The target is a bacterial antibiotic biosynthesis monooxygenase, possibly just one domain of the full protein. The site considered here combines a helix near the N-terminus with a later stretch that runs from helix through loop into strand.

Target sequence: MERREFLAALGTAAAVSSTSQVFAQTGGGSHQKVNVALFVRLEAKPGKEADVAEFLKGGLPLAEAEPATIAWFGVRLGPSTFAIFDAFPDEAGRQAHLAGKVAAVLMAKAGDLLAEPPSIQKADVLASKLPG

The binder is a 119-residue nanobody, which starts without a reliably modelled position on the target.

Starting sequence: EVQLVESGGGVVQPGRSLRLSCAASGFEFSIYRMSWVRQAPGKGLEWIGDIWHGRFIKYNPSLKSLVTISRDDSTNTLYLQMNSLRAEDTAIYYCAKRGTVDDSGFDLWGKGTLVTVSS

This is the structural model for those sequences.
Amino acid sequence: MERREFLAALGTAAAVSSTSQVFAQTGGGSHQKVNVALFVRLEAKPGKEADVAEFLKGGLPLAEAEPATIAWFGVRLGPSTFAIFDAFPDEAGRQAHLAGKVAAVLMAKAGDLLAEPPSIQKADVLASKLPG
Amino acid sequence: EVQLVESGGGVVQPGRSLRLSCAASGFEFSIYRMSWVRQAPGKGLEWIGDIWHGRFIKYNPSLKSLVTISRDDSTNTLYLQMNSLRAEDTAIYYCAKRGTVDDSGFDLWGKGTLVTVSS
């Protein structure tokens, strides 16, 4: 997706020369599909590790149903430690995910599966490589 | 419209128990971490504990044997049970709302309810 249409009227009313360029839209990375993310850490209760793994696998259809969830990864980091990393175009997409079914199901299951509450961190995406 | 209203404070004798309530309105109570915080006269704020959606509760270690936090998401109510009260438990008790993400500050506070422990 090109950003050419954002050339815009960034010229000032004062002494704007004929070459009004908006470098902020230049886009060295002219294509950015994701700009914000969440990093979620999940620590399984002893004996619930397989259940957490299955829970993460089962989360995929819910994440796929969210149009603003551009990338979603359920991962295992160790014997009892799991994580979700997901990424969104903007804050509105991230908020839609936090209010969505993936988050609701996680919170509903957390007491039965996890040794401690989910850790949920907001992140800014500094660089990304995605298909397309 | 978005508010937290504490109730159940008052004067109680040492050694007694007291249950405080916090009625929440104007937001989706069930998805937010809720907290109890108190402030004794002339002192700073003292965190009592947090309760997440579900069953996770974390207490201030110095208070965990004296208090129990619970919530009823069907009535949007947060509770604080305090046992074996002492004069040093005299304070204004506040409930507060936090976000679901880590490092969320307190984004909504009640006005507090005064508990006075006095013989």

All structures and binding outcomes here are computed predictions, not measurements. Residues are numbered sequentially along each chain, not by an antibody scheme.

## Step 1: Serine at 100

What does serine in place of Thr100 do in CDR3, the binder's third binding loop?

Prediction: The variant ranks lower than the start. Serine keeps the hydroxyl and drops a methyl group, but neither design is placed firmly enough for contacts to explain the result.

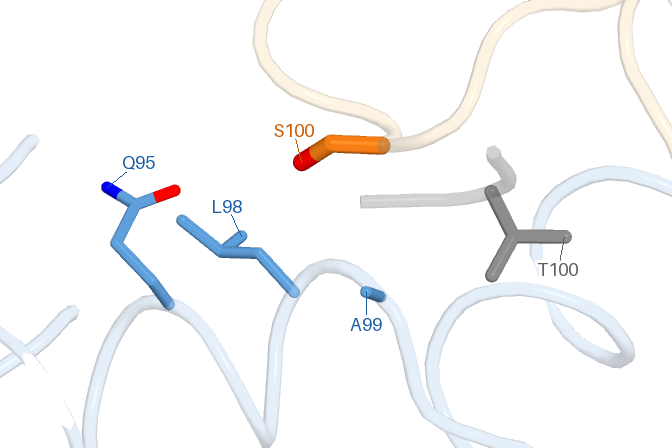
Serine in place of binder Thr100, overlaid near target Gln95, Leu98 and Ala99, with the old side chain gray, the new one orange and target residues blue. In every panel, a dashed line is a polar contact in that particular model; some don't hold up in repeat predictions, and the text doesn't count them.

## Step 2: Leucine at 102

How does leucine in place of Asp102, also in CDR3, fare?

Prediction: Predicted binding is weaker than for the start. Trading a charge for a similarly sized hydrophobic group leaves the binder's position uncertain.

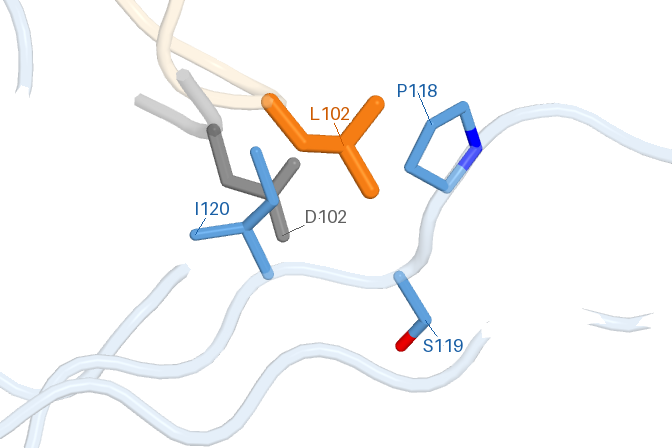
Leucine in place of binder Asp102, overlaid near target Pro118, Ser119 and Ile120.

## Step 3: Tryptophan at 53

What about tryptophan in place of His53, in the binder's CDR2?

Prediction: This design is less likely to bind than the start, by the model. The larger ring brings no dependable docking arrangement, so the cause is unclear.

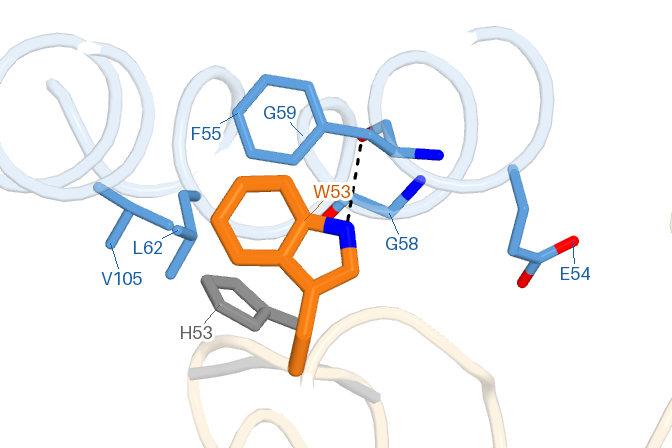
Tryptophan in place of binder His53, overlaid near target Phe55, Leu62 and Val105.

## Step 4: Glycine at 102

What happens with glycine in place of the binder's Asp102?

Prediction: It ranks below the start. Removing the side chain allows more backbone freedom, and the complex remains unresolved.

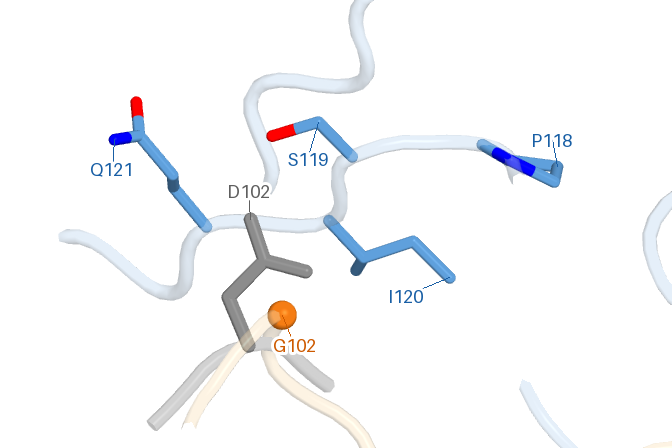
Glycine in place of binder Asp102, beside target Pro118 through Gln121.

## Step 5: Asparagine at 102

How does the binder respond to asparagine in place of Asp102?

Prediction: Predicted affinity is lower. Asparagine has roughly aspartate's shape without its charge, hinting that the charge matters, though there are no trustworthy contacts to check. The start remains the best design so far.

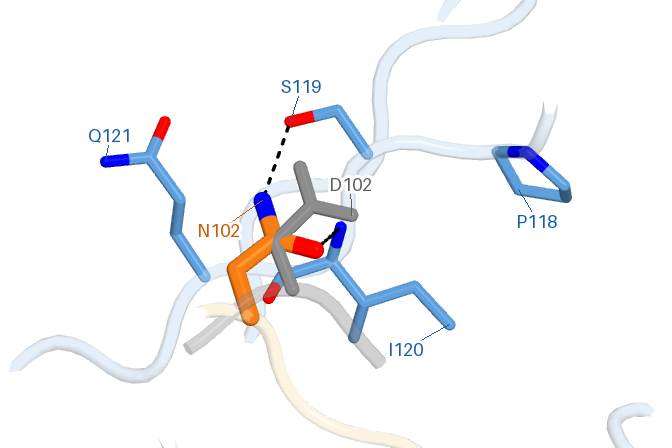
Asparagine in place of binder Asp102, overlaid near target Pro118 through Gln121.

## Step 6: Threonine at 101

What comes of threonine in place of Val101, in CDR3?

Prediction: The design ranks far higher, and the change is carried forward. The binder now takes a well-defined position, with Thr101 resting against target Leu98, Ile120 and Lys122. Threonine keeps valine's branched shape but swaps a methyl for a hydroxyl, which may suit a patch where hydrophobic side chains meet a charged one.

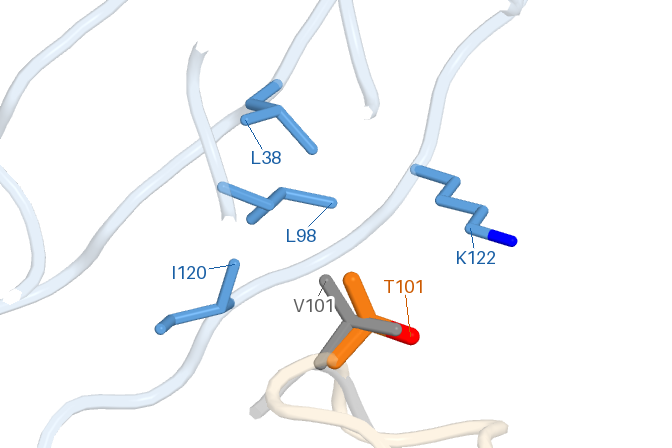
Threonine in place of binder Val101, overlaid near target Leu38, Leu98, Ile120 and Lys122.

## Step 7: Isoleucine at 53

Where does isoleucine in place of the binder's His53 lead?

Prediction: Predicted binding is weaker than for the best design so far, so histidine stays. Both side chains touch target Met107 and Ala108, and those contacts do not explain the difference.

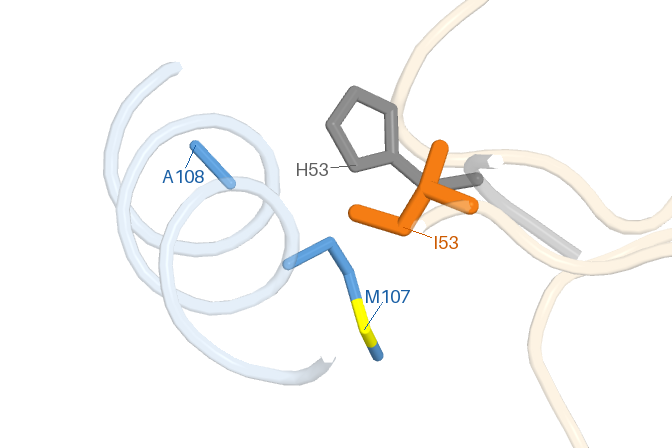
Isoleucine in place of binder His53, beside target Met107 and Ala108.

## Step 8: Tyrosine at 102

What is the effect of tyrosine in place of the binder's Asp102?

Prediction: The modelled interface deteriorates sharply. In the best design so far, Asp102 lies along the target's strand, hydrogen bonding to Ser119 and to the backbone of Ile120. Its own backbone also pairs with that of Ile120. With tyrosine, the binder has no convincing placement, perhaps because a bulky ring cannot reproduce this close polar fit.

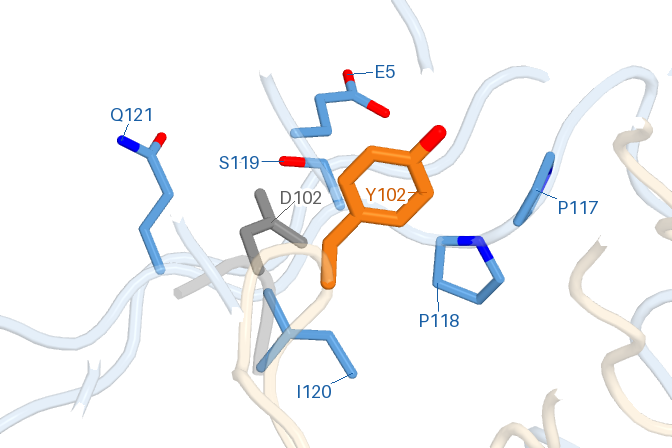
Tyrosine in place of binder Asp102, superimposed on the earlier pose near target Glu5 and Pro117 through Gln121.

## Step 9: Glutamate at 102

And glutamate in place of the binder's Asp102?

Prediction: The variant ranks lower, and aspartate stays. Glutamate preserves the packing, the backbone pairing and the hydrogen bond to target Ser119, but loses the side-chain bond to the backbone of target Ile120. With the charge unchanged, its extra length is the likely problem.

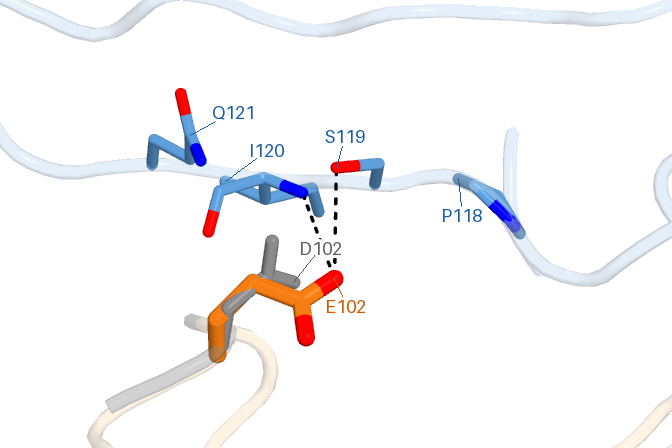
Glutamate in place of binder Asp102, beside target Pro118 through Gln121.

## Step 10: Phenylalanine at 52

How does phenylalanine in place of Trp52, in CDR2, compare?

Prediction: The modelled interface improves, and Phe52 joins Thr101 in the best design so far. Tryptophan touches only target Pro117, whereas phenylalanine also reaches Met107 and Ala110. The smaller ring may settle more easily between the target's helix and loop.

The binder shifts too. Its Ile31 gains contact with target Ala108, its His53 trades packing against Met107 for Gly111, and its Phe56 leaves Ala110 and Leu114 while gaining Ala115. The benefit may therefore be spread across several positions.

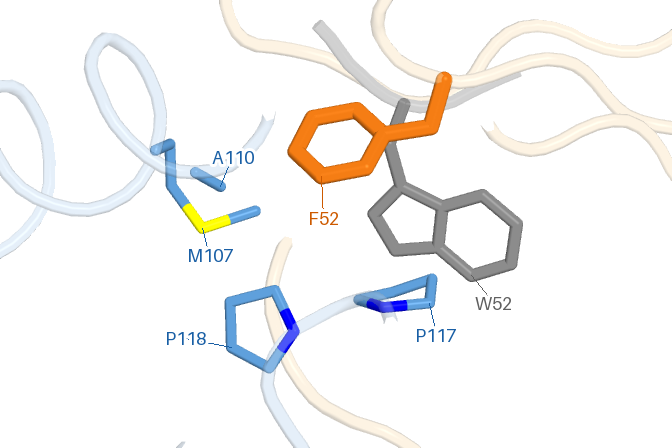
Phenylalanine in place of binder Trp52, beside target Met107, Ala110, Pro117 and Pro118.

## Step 11: Aspartate at 101

What follows from aspartate in place of the binder's Thr101?

Prediction: Predicted affinity falls, so threonine is retained. Aspartate still meets target Ile120 and Lys122 but loses Leu98, and it forms no salt bridge with the lysine. Taken with the valine result, this suggests the position needs both some polarity and some hydrophobic surface.

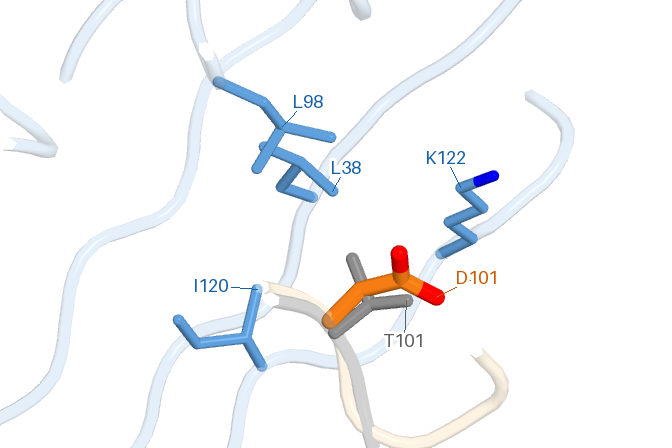
Aspartate in place of binder Thr101, beside target Leu38, Leu98, Ile120 and Lys122.

## Step 12: Proline at 102

What does proline in place of the binder's Asp102 do?

Prediction: By the model, binding becomes much less likely, and the change is dropped. The binder loses its defined position. Proline has neither a carboxylate nor a backbone NH, so it probably cannot sustain aspartate's hydrogen bonds with target Ser119 and Ile120.

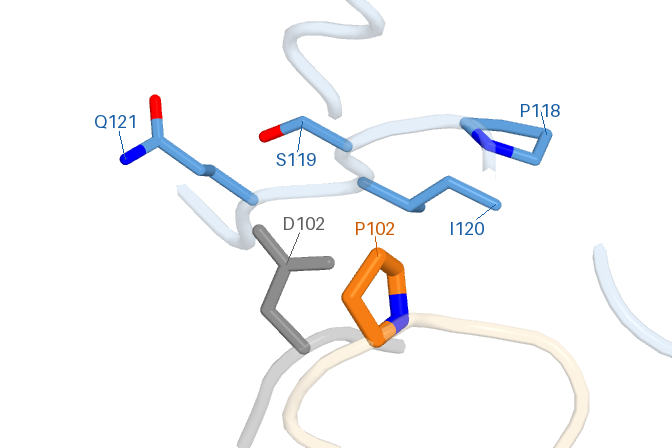
Proline in place of binder Asp102, superimposed on the earlier pose near target Pro118 through Gln121.

## Step 13: Asparagine at 56

How does asparagine in place of Phe56, in CDR2, turn out?

Prediction: It ranks far below the best design so far. Phe56 covers target Gly111, Ala115, Glu116 and Pro117, while the asparagine variant cannot be placed with confidence. A small polar amide is presumably a poor substitute for a broad ring on this surface.

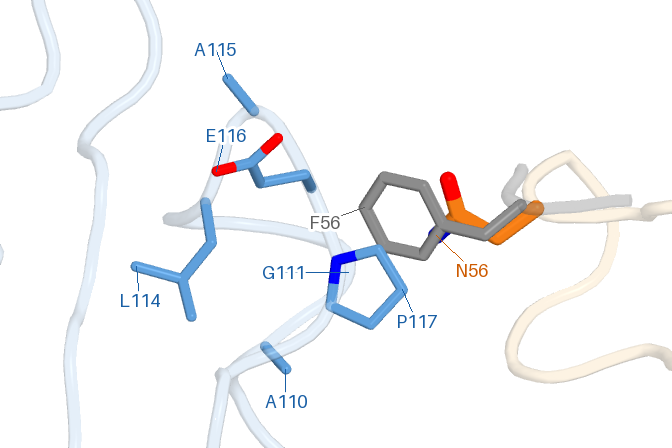
Asparagine in place of binder Phe56, near target Gly111, Ala115, Glu116 and Pro117.

## Step 14: Tyrosine at 100

What happens with tyrosine in place of Thr100, in CDR3?

Prediction: Predicted binding is stronger, and the change is kept. Threonine contacts target Leu98 and Met107; tyrosine keeps Met107 and exchanges Leu98 for Ala103. The binder's His53 also picks up target Ala110. An aromatic ring may cover this hydrophobic helix face more fully, which would fit the lower rank of the smaller serine.

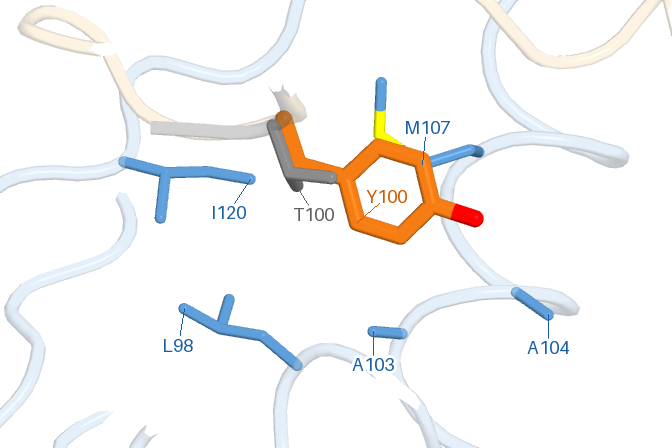
Tyrosine in place of binder Thr100, near target Leu98, Ala103, Ala104 and Met107.

## Step 15: Serine at 105

What about serine in place of Gly105, in CDR3?

Prediction: Predicted affinity is much lower, so glycine stays. Gly105 only grazes target Ala9, yet with serine the binder's placement becomes uncertain. So faint a contact explains little. The loop may need glycine's flexibility, or lack room for a side chain.

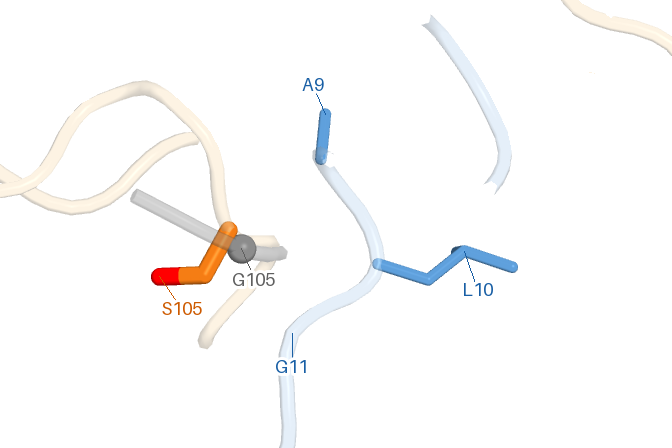
Serine in place of binder Gly105, superimposed on the earlier pose near target Ala9, Leu10 and Gly11.

## What this target wants

The best design overall comes from step 14 and ranks far above the start, with a confidently modelled interface. It carries phenylalanine in place of Trp52, tyrosine in place of Thr100 and threonine in place of Val101.

Final sequence: EVQLVESGGGVVQPGRSLRLSCAASGFEFSIYRMSWVRQAPGKGLEWIGDIFHGRFIKYNPSLKSLVTISRDDSTNTLYLQMNSLRAEDTAIYYCAKRGYTDDSGFDLWGKGTLVTVSS

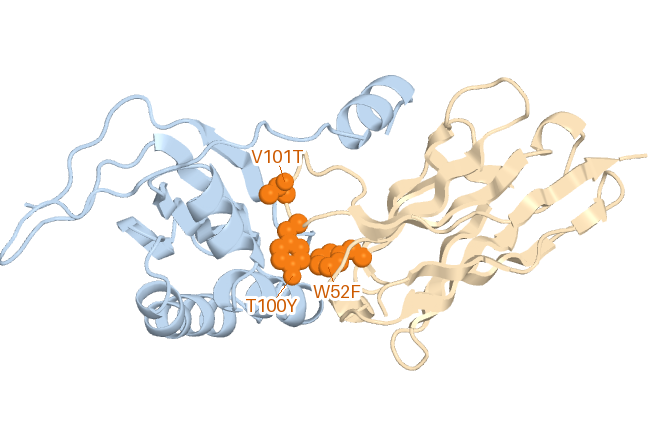
The whole complex, with the target pale blue, the binder pale orange and its changed side chains Phe52, Tyr100 and Thr101 as orange spheres.

Along the target's strand, the predictions favor short, polar binder residues: threonine at 101 against Ile120, Lys122 and nearby Leu98, and aspartate at 102 to hydrogen bond with Ser119 and Ile120. Over the helix and loop around target Met107 and Pro117, they favor rings: the binder's Phe52, His53, Phe56 and Tyr100.

Other modelled contacts are untested by any change. The binder's Val37, Leu45, Trp47 and Phe106 form a hydrophobic patch against target Phe6, its Ile31 rests on the helix bearing Met107, and its Arg55 hydrogen bonds to the backbone of target Gly111 and Leu114, despite the like charge of target Lys45 nearby.

In the binder, the predictions favor keeping Asp102 and Gly105, and avoiding tryptophan at 52 or 53, isoleucine at 53, small polar residues at 56 or 100, and valine or aspartate at 101.